# Minibinder side chains at the surface of a bacterial HTH cro/C1-type domain

The target, a bacterial HTH cro/C1-type domain-containing protein (possibly one domain of it): MLFRRIRDLREDKDLNQSAIAGYLGIDQSTYSGYELGKVNVPIEALMKLADFHAVSLDYLTGRTNVKQAYPKE

The starting minibinder, 91 residues long: SSAEELKEFLKFVDKNEEEILNKFSEEELEKVLKILEKYKDKVKGKSADEIMKLAEEALKELKEAGLADDETEKEYFNMFLQAFFYLKNNQ

Predicted starting complex, target first:
């Protein structure tokens, strides 16, 4: 399943795949597979990516167009 | 130990490794390692945004040492960011 916002948010920050893979604690090749939709993204990785980019999980997975994460409080 | 953790980082980064490491002389690599050591304890308990700011600070130090410029800064920023997440995750 392809989640295009995973790649788009990373590119918007001008970050390499290796930096995000490091954040997730996985190999870059596995992370590349996430961005290409060739490897299923574990829910834990999606939650970490949502935290990293400060967006809701719904935004990250394309279920909403509201970019902002919920208020911290 | 921090020296072993830094060597482990170099091995981890090192999947394209000979090209990245070959860009630095031995003396220059010691400067990079000293910068990484400076930030080792600062990454504990930090958020991803805070670690990104620490990576920006480390990049500034590398530029001040003459080891990075505008053409290389994005690559080296990502190198520090990867290293800092590695240090945080493996402490």
């Amino acid at each position: 399943m392809l989640f295009r916002r995973i790649r788009d948010l990373r590119e918007d920050k001008d970050l390499n795949q290796s930096a995000i893979a490091g954040y997730l604690g996985i190999d870059q090749s596995t992370y590349s597979g996430y961005e290409l939709g060739k490897v299923n993204v574990p829910i834990e990785a999606l939650m970490k990516l949502a935290d990293f980019h400060a967006v809701s999980l719904d935004y990250l997975t394309g279920r909403t167009n509201v970019k902002q994460a919920y208020p911290k409080e | 130990s921090s020296a072993e953790e830094l060597k482990e980082f170099l091995k981890f980064v090192d999947k394209n490794e000979e090209e990245i490491l070959n860009k630095f002389s031995e003396e220059e690599l010691e400067k990079v390692l000293k910068i990484l050591e400076k930030y080792k304890d600062k990454v504990k308990g930090k958020s991803a945004d805070e670690i990104m700011k620490l990576a920006e600070e480390a990049l500034k130090e590398l530029k001040e040492a003459g080891l990075a410029d505008d053409e290389t800064e994005k690559e080296y920023f990502n190198m520090f960011l990867q290293a800092f997440f590695y240090l945080k995750n493996n402490q």

The site took in target loop residues D14, L15 and N16, the helical stretch carrying S18, A19, G22 and Y23, and D51 and F52 on another helix. Every structure and binding outcome below came from computation, and none was measured.

The binder covered most of this site with helix 5. Its K74 formed a salt bridge with target D14, and F77 rested on target L15. Binder N78 lay against target L15 and N16 and hydrogen-bonded to the latter's backbone. Farther along, L81 met target A19, Q82 met target S18, F85 covered target G22, Y23 and F52, and N89 hydrogen-bonded to the backbone of target G22. From binder helix 4, A48 touched target Y23 and F52, and M52 touched target F52.

Each candidate was made from the template, meaning the best design up to that point. All changes were in the binder.

## 1. K15→Q and N78→A

The candidate with K15→Q and N78→A was predicted to be strongly affinity-lowering. K15, on helix 2, had no consistent contact with the target, whereas N78 sat against the target's L15–N16 loop. Alanine has no side-chain amide to bond to that backbone and fills less space, making it the likelier culprit. The changes were not separated, though, and the candidate could not be placed reliably on the target.

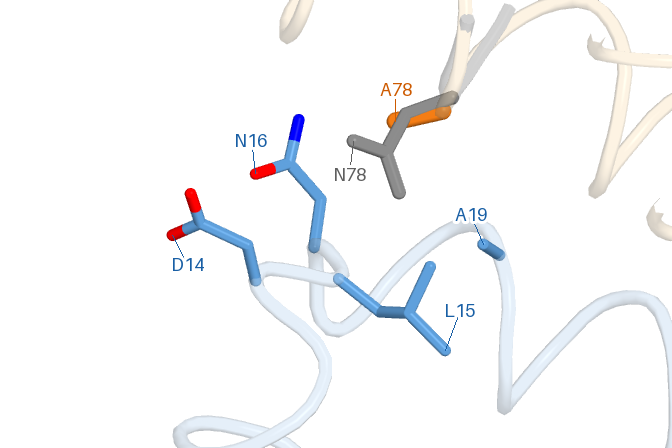
N78→A laid onto the earlier pose near target D14, L15, N16 and A19, with the old side chain gray, the new one orange and target residues blue. Throughout, dashed lines are the polar contacts of just the one model drawn; the description keeps to bonds found in a majority of the models.

## 2. Q82→V and F85→I

Taken together, Q82→V and F85→I were expected to leave the binder holding far less tightly than the template. Q82 had leaned on target S18, and the F85 ring had spanned target G22, Y23 and F52. No dependable complex emerged. Glycine leaves an opening on a helix surface that a flat ring can cover, and isoleucine may have been too short to do that while reaching both aromatics. This pair alone could not assign the blame.

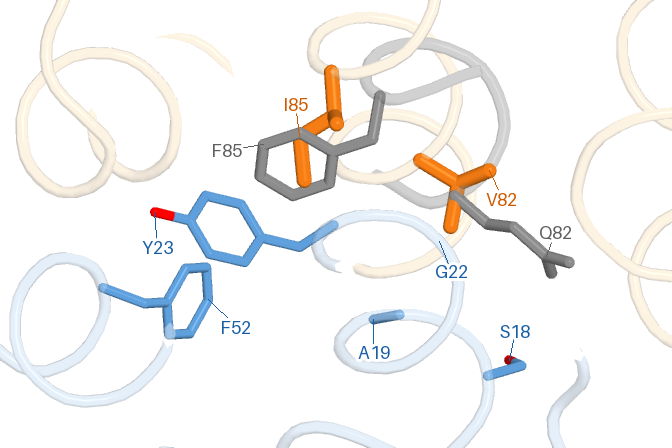
F85→I and Q82→V with target S18, A19, G22, Y23 and F52.

## 3. L81→H

For L81→H, the computed consequence was much worse binding. Leucine had covered the methyl group of target A19 in the middle of the helix 5 contact face, and with histidine the binding geometry became uncertain. A rigid, polar ring probably fitted poorly here, since burying its nitrogens without hydrogen-bond partners is costly.

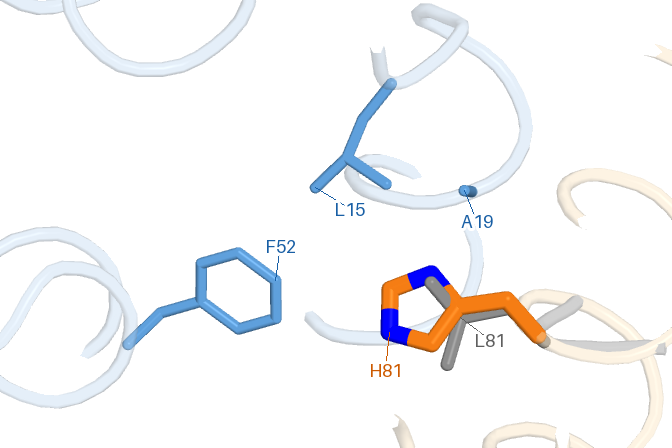
L81→H superimposed on the earlier pose, beside target L15, A19 and F52.

## 4. K15→H

The K15→H candidate behaved in the model as roughly equivalent to the template. Lysine had made no lasting contact, and histidine only grazed target Q28. Such a light touch at the rim apparently added little, and the change was not kept.

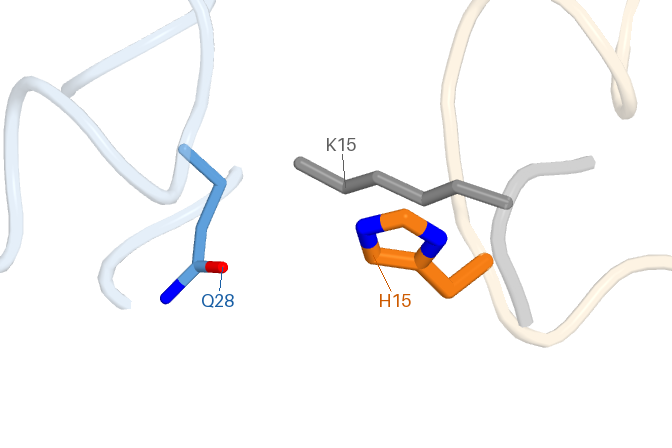
K15→H next to target Q28.

## 5. N78→L

According to the prediction, N78→L bound the target worse than the template. Leucine is close to asparagine in size and might seem a good neighbor for target L15, but its side chain cannot hydrogen-bond to the backbone of target N16. The candidate had no well-defined bound position, which suggested that bulk alone could not replace the amide.

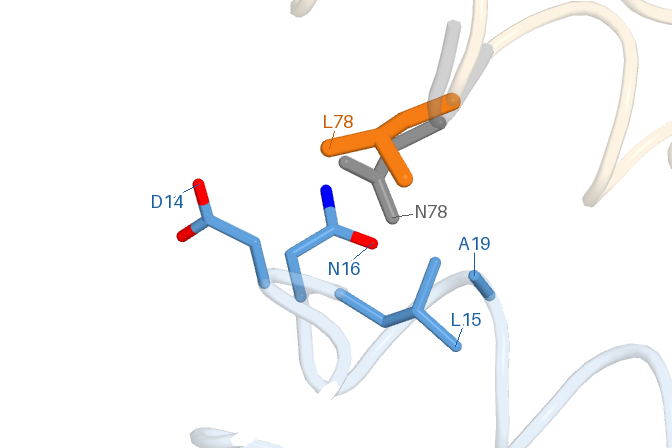
N78→L with target D14, L15, N16 and A19.

## 6. M52→D and N78→Y

Comparing M52→D plus N78→Y with the template gave a large predicted advantage to the template. Aspartate put a charge where methionine had lain against the ring of target F52, while tyrosine put a bulky ring where a small amide had bonded to the target loop. Either could have been disruptive, and with no trustworthy complex their shares remained unknown.

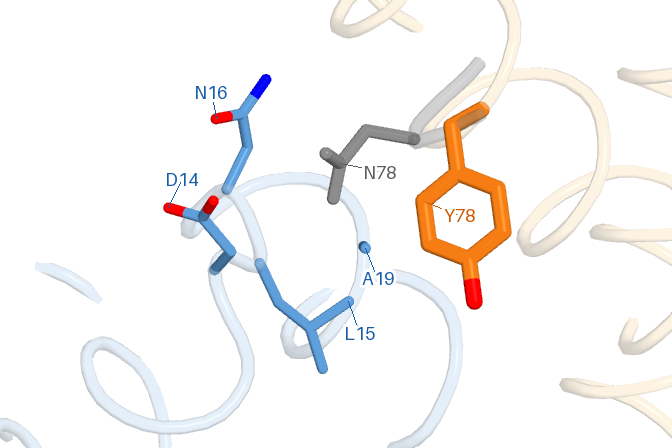
N78→Y overlaid on the earlier pose, near target D14, L15, N16 and A19.

## 7. Q82→D

Q82→D was modelled as affinity-lowering. Glutamine had rested against target S18, and the aspartate candidate lacked a convincing placement. Aspartate is shorter, charged and offers less nonpolar surface, so it may have been hard to strip of water beside the uncharged target S18 and A19.

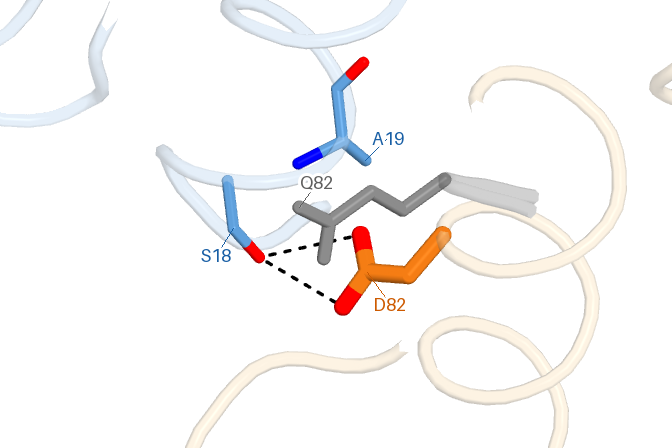
Q82→D beside target S18 and A19.

## 8. A48→D

On its own, A48→D was expected to bind far less tightly than the template. The alanine methyl had nestled against target Y23 and F52, and no reliable arrangement survived the change. The likely problem was a carboxylate pressed into an aromatic patch, where it would lose water without gaining a compensating charge.

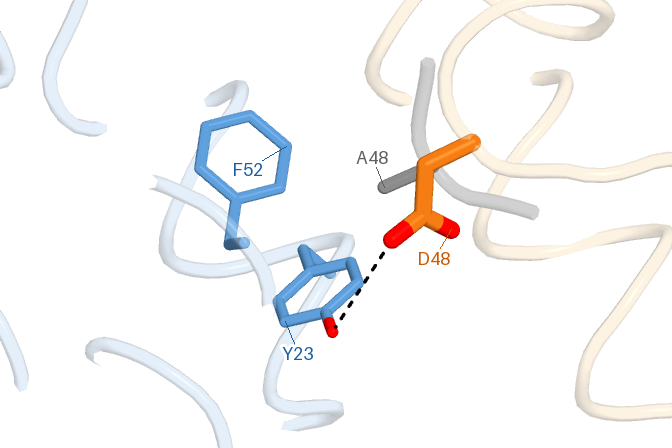
A48→D with target Y23 and F52.

## 9. N78→L and F85→M

With N78→L and F85→M, predicted binding worsened greatly. The candidate gave up both the amide at target N16 and the ring across target G22, Y23 and F52, and its docking was unresolved. N78→L alone had cost less on this same template, so F85→M probably added damage. Flexible methionine is hydrophobic, but it lacks phenylalanine's broad, rigid face.

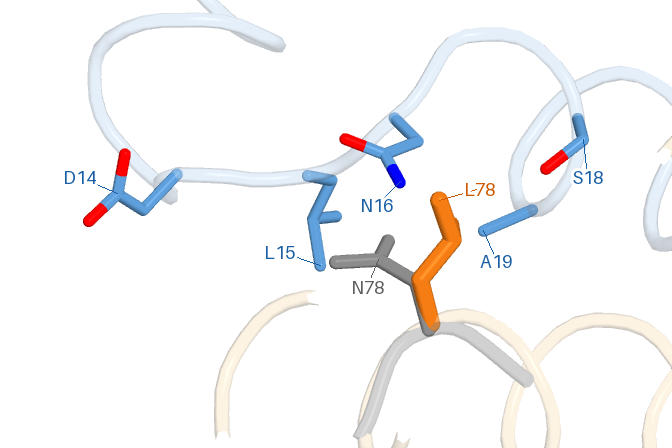
N78→L placed on the earlier pose, with target D14, L15, N16, S18 and A19.

## 10. N78→T

The N78→T candidate behaved computationally as a compromised binder. Threonine can hydrogen-bond, but its hydroxyl sits closer to the main chain than asparagine's amide and may not have reached the backbone of target N16. There was no credible complex in which to check this, but polarity alone seemed insufficient.

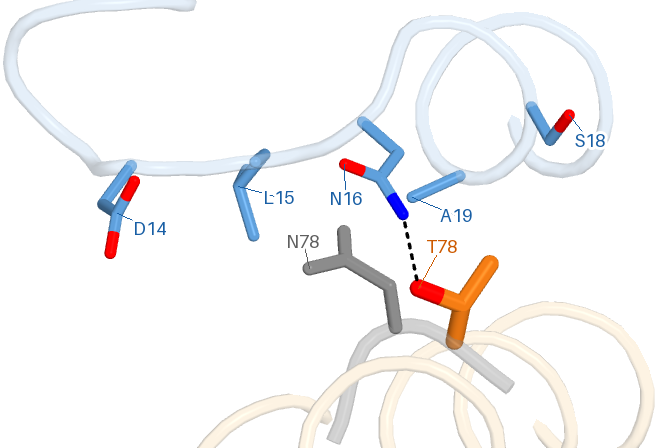
N78→T among target D14, L15, N16, S18 and A19.

## 11. V13→S and D49→Q

The prediction had the candidate with V13→S and D49→Q binding better than the template. Position 13, on helix 1, made no sustained target contact before or after. D49 on helix 4 had made none either, but Q49 hydrogen-bonded to the backbone of target D51 and F52. Glutamine reaches farther and can donate hydrogen bonds, which plausibly explained the gain, although V13→S was not ruled out. Both changes went into the new template.

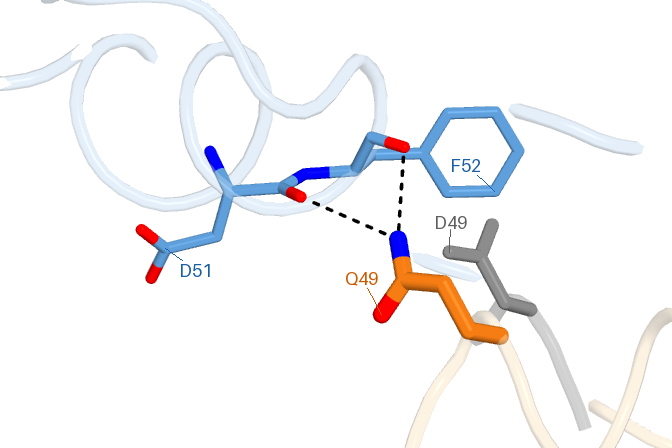
D49→Q beside target D51 and F52.

## 12. N16→Q and N78→T

N16→Q plus N78→T versus the new template came out heavily in the template's favor for predicted binding. Binder N16, on helix 2, had no regular target partner. In this template, N78 bonded to the backbone of target D14 as well as target N16, and lay against target L15 and N16. The candidate could not be positioned with confidence. Loss of that amide fitted the result of candidate 10, but the steeper drop could have reflected either N16→Q or the different template.

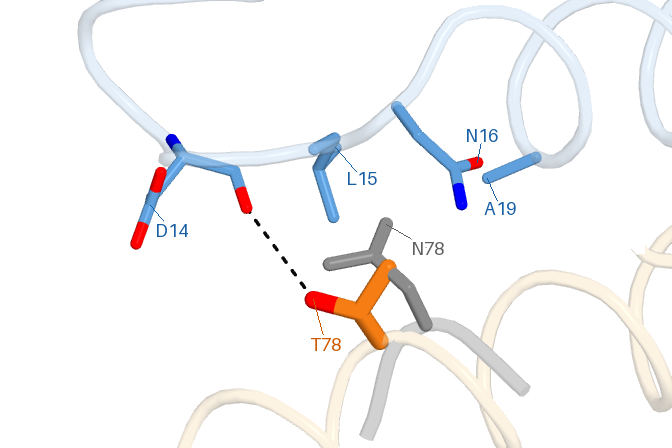
N78→T with target D14, L15, N16 and A19.

## 13. Q82→N

Q82→N was computed to lower affinity. Glutamine had sat firmly against target S18, while asparagine only brushed target S18, A19 and G22. The amide remained but a methylene was gone, so the loss probably came from a looser fit. Together with Q82→D, this suggested that short polar side chains suited the spot poorly, charged or not.

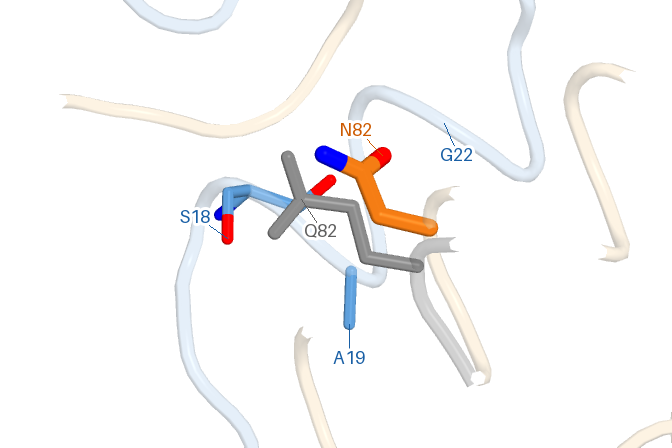
Q82→N near target S18, A19 and G22.

## 14. K11→A

Taken alone, K11→A was expected to bind about as tightly as the template. Neither lysine nor alanine at this helix 1 position engaged the target consistently, so removing the charge had little apparent bearing on the interface. The template kept K11.

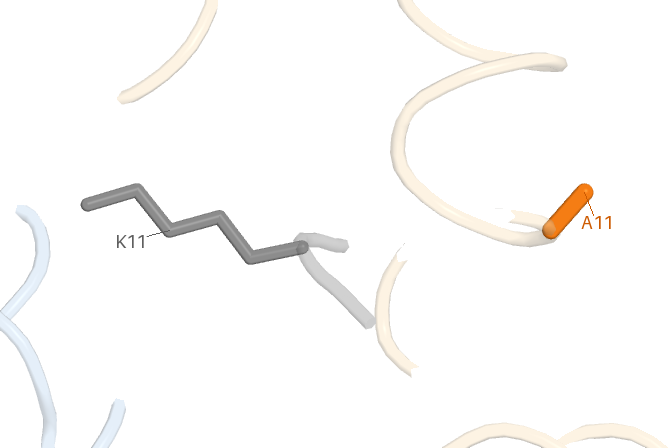
K11→A with the old binder laid onto the new pose and no target residue near enough to draw.

## 15. A48→P

The modelled consequence of A48→P was improved binding. Proline met target Y23 and F52 just as alanine had, while binder F85 lost its contact with target G22, so the contacts alone did not explain the gain. Proline rings often sit well against aromatic faces, and proline can stiffen the start of a helix, so either effect may have contributed. P48 joined S13 and Q49 in the template.

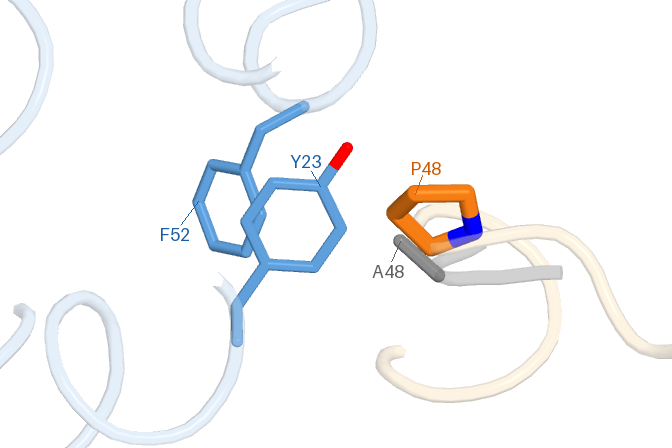
A48→P with target Y23 and F52.

## 16. N16→H and F85→Y

The candidate carrying N16→H and F85→Y behaved in the model as a weaker binder. In this template, binder N16 hydrogen-bonded to target S18, and histidine kept no steady hold there. Y85 still lay against target Y23 and F52. The cost could have come from the missing hydrogen bond, from accommodating tyrosine's hydroxyl, or from both.

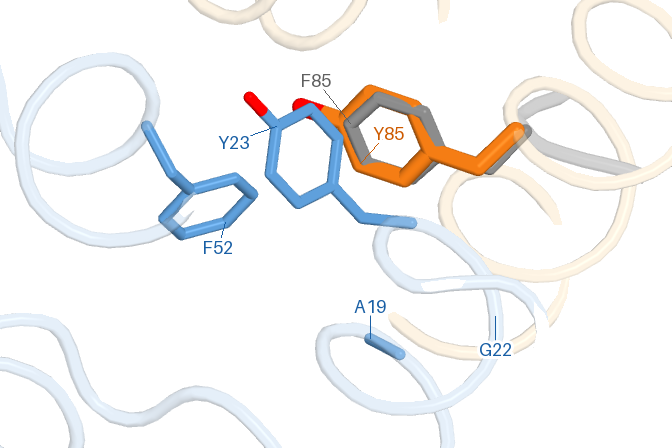
F85→Y beside target A19, G22, Y23 and F52.

## 17. E17→N and Q82→V

According to the prediction, E17→N with Q82→V bound far better than the template. Position 17, on helix 2, had no persistent target contact in either form. V82 sat against both target S18 and A19, where glutamine had engaged only S18. Elsewhere, binder D14 came to rest on target S18 and hydrogen-bonded to it, and F85 regained target G22.

Compact, nonpolar valine may have matched these small target residues and let its neighbors settle, though E17→N could also have contributed. Q82→V had appeared in candidate 2 as well, which cast more suspicion on F85→I there, with the caveat that the templates differed. Both changes were kept.

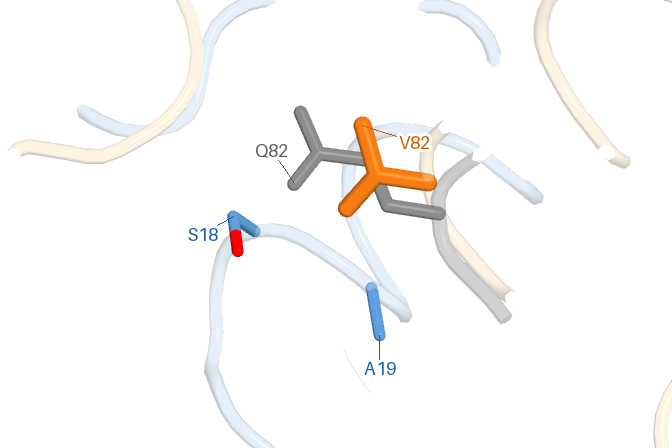
Q82→V with target S18 and A19.

## The resulting design and what the target wants

Candidate 17 was the best overall, carrying V13→S, E17→N, A48→P, D49→Q and Q82→V. It was predicted to bind far better than the starting design, with a confidently modelled interface.

Its sequence: SSAEELKEFLKFSDKNNEEILNKFSEEELEKVLKILEKYKDKVKGKSPQEIMKLAEEALKELKEAGLADDETEKEYFNMFLVAFFYLKNNQ

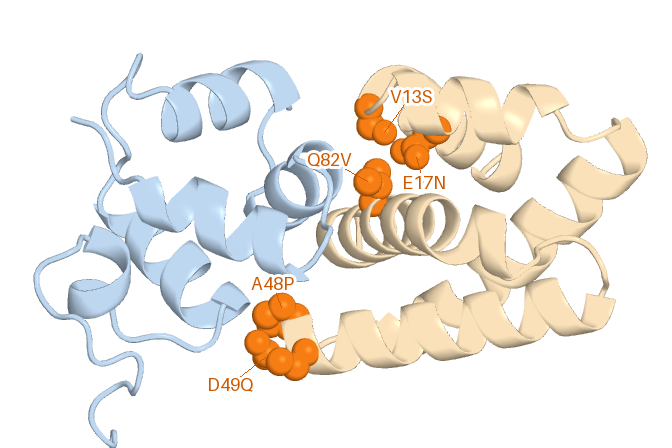
The whole final complex, with the target pale blue, the binder pale orange and side chains that differ from the start as orange spheres.

The predictions favored nonpolar cover for target Y23 and F52, supplied by binder P48, M52 and F85. Proline did better than alanine at 48, and phenylalanine remained the choice at 85, although its replacements were only tried alongside other changes. Over target S18 and A19, the favored design used aliphatic L81 and V82.

Around that center, the predictions favored amides able to reach the target's backbone: N78 at target D14 and N16, and probably Q49 at target D51 and F52. Binder K74 paired with target D14, F77 covered target L15, N89 bonded to target G22, and binder D14 bonded to target S18, but none of these positions was varied.

What the predictions argued against was aspartate facing the aromatic patch, histidine at 81, short polar side chains at 82, and giving up the asparagine at 78, even for a residue of similar size or polarity.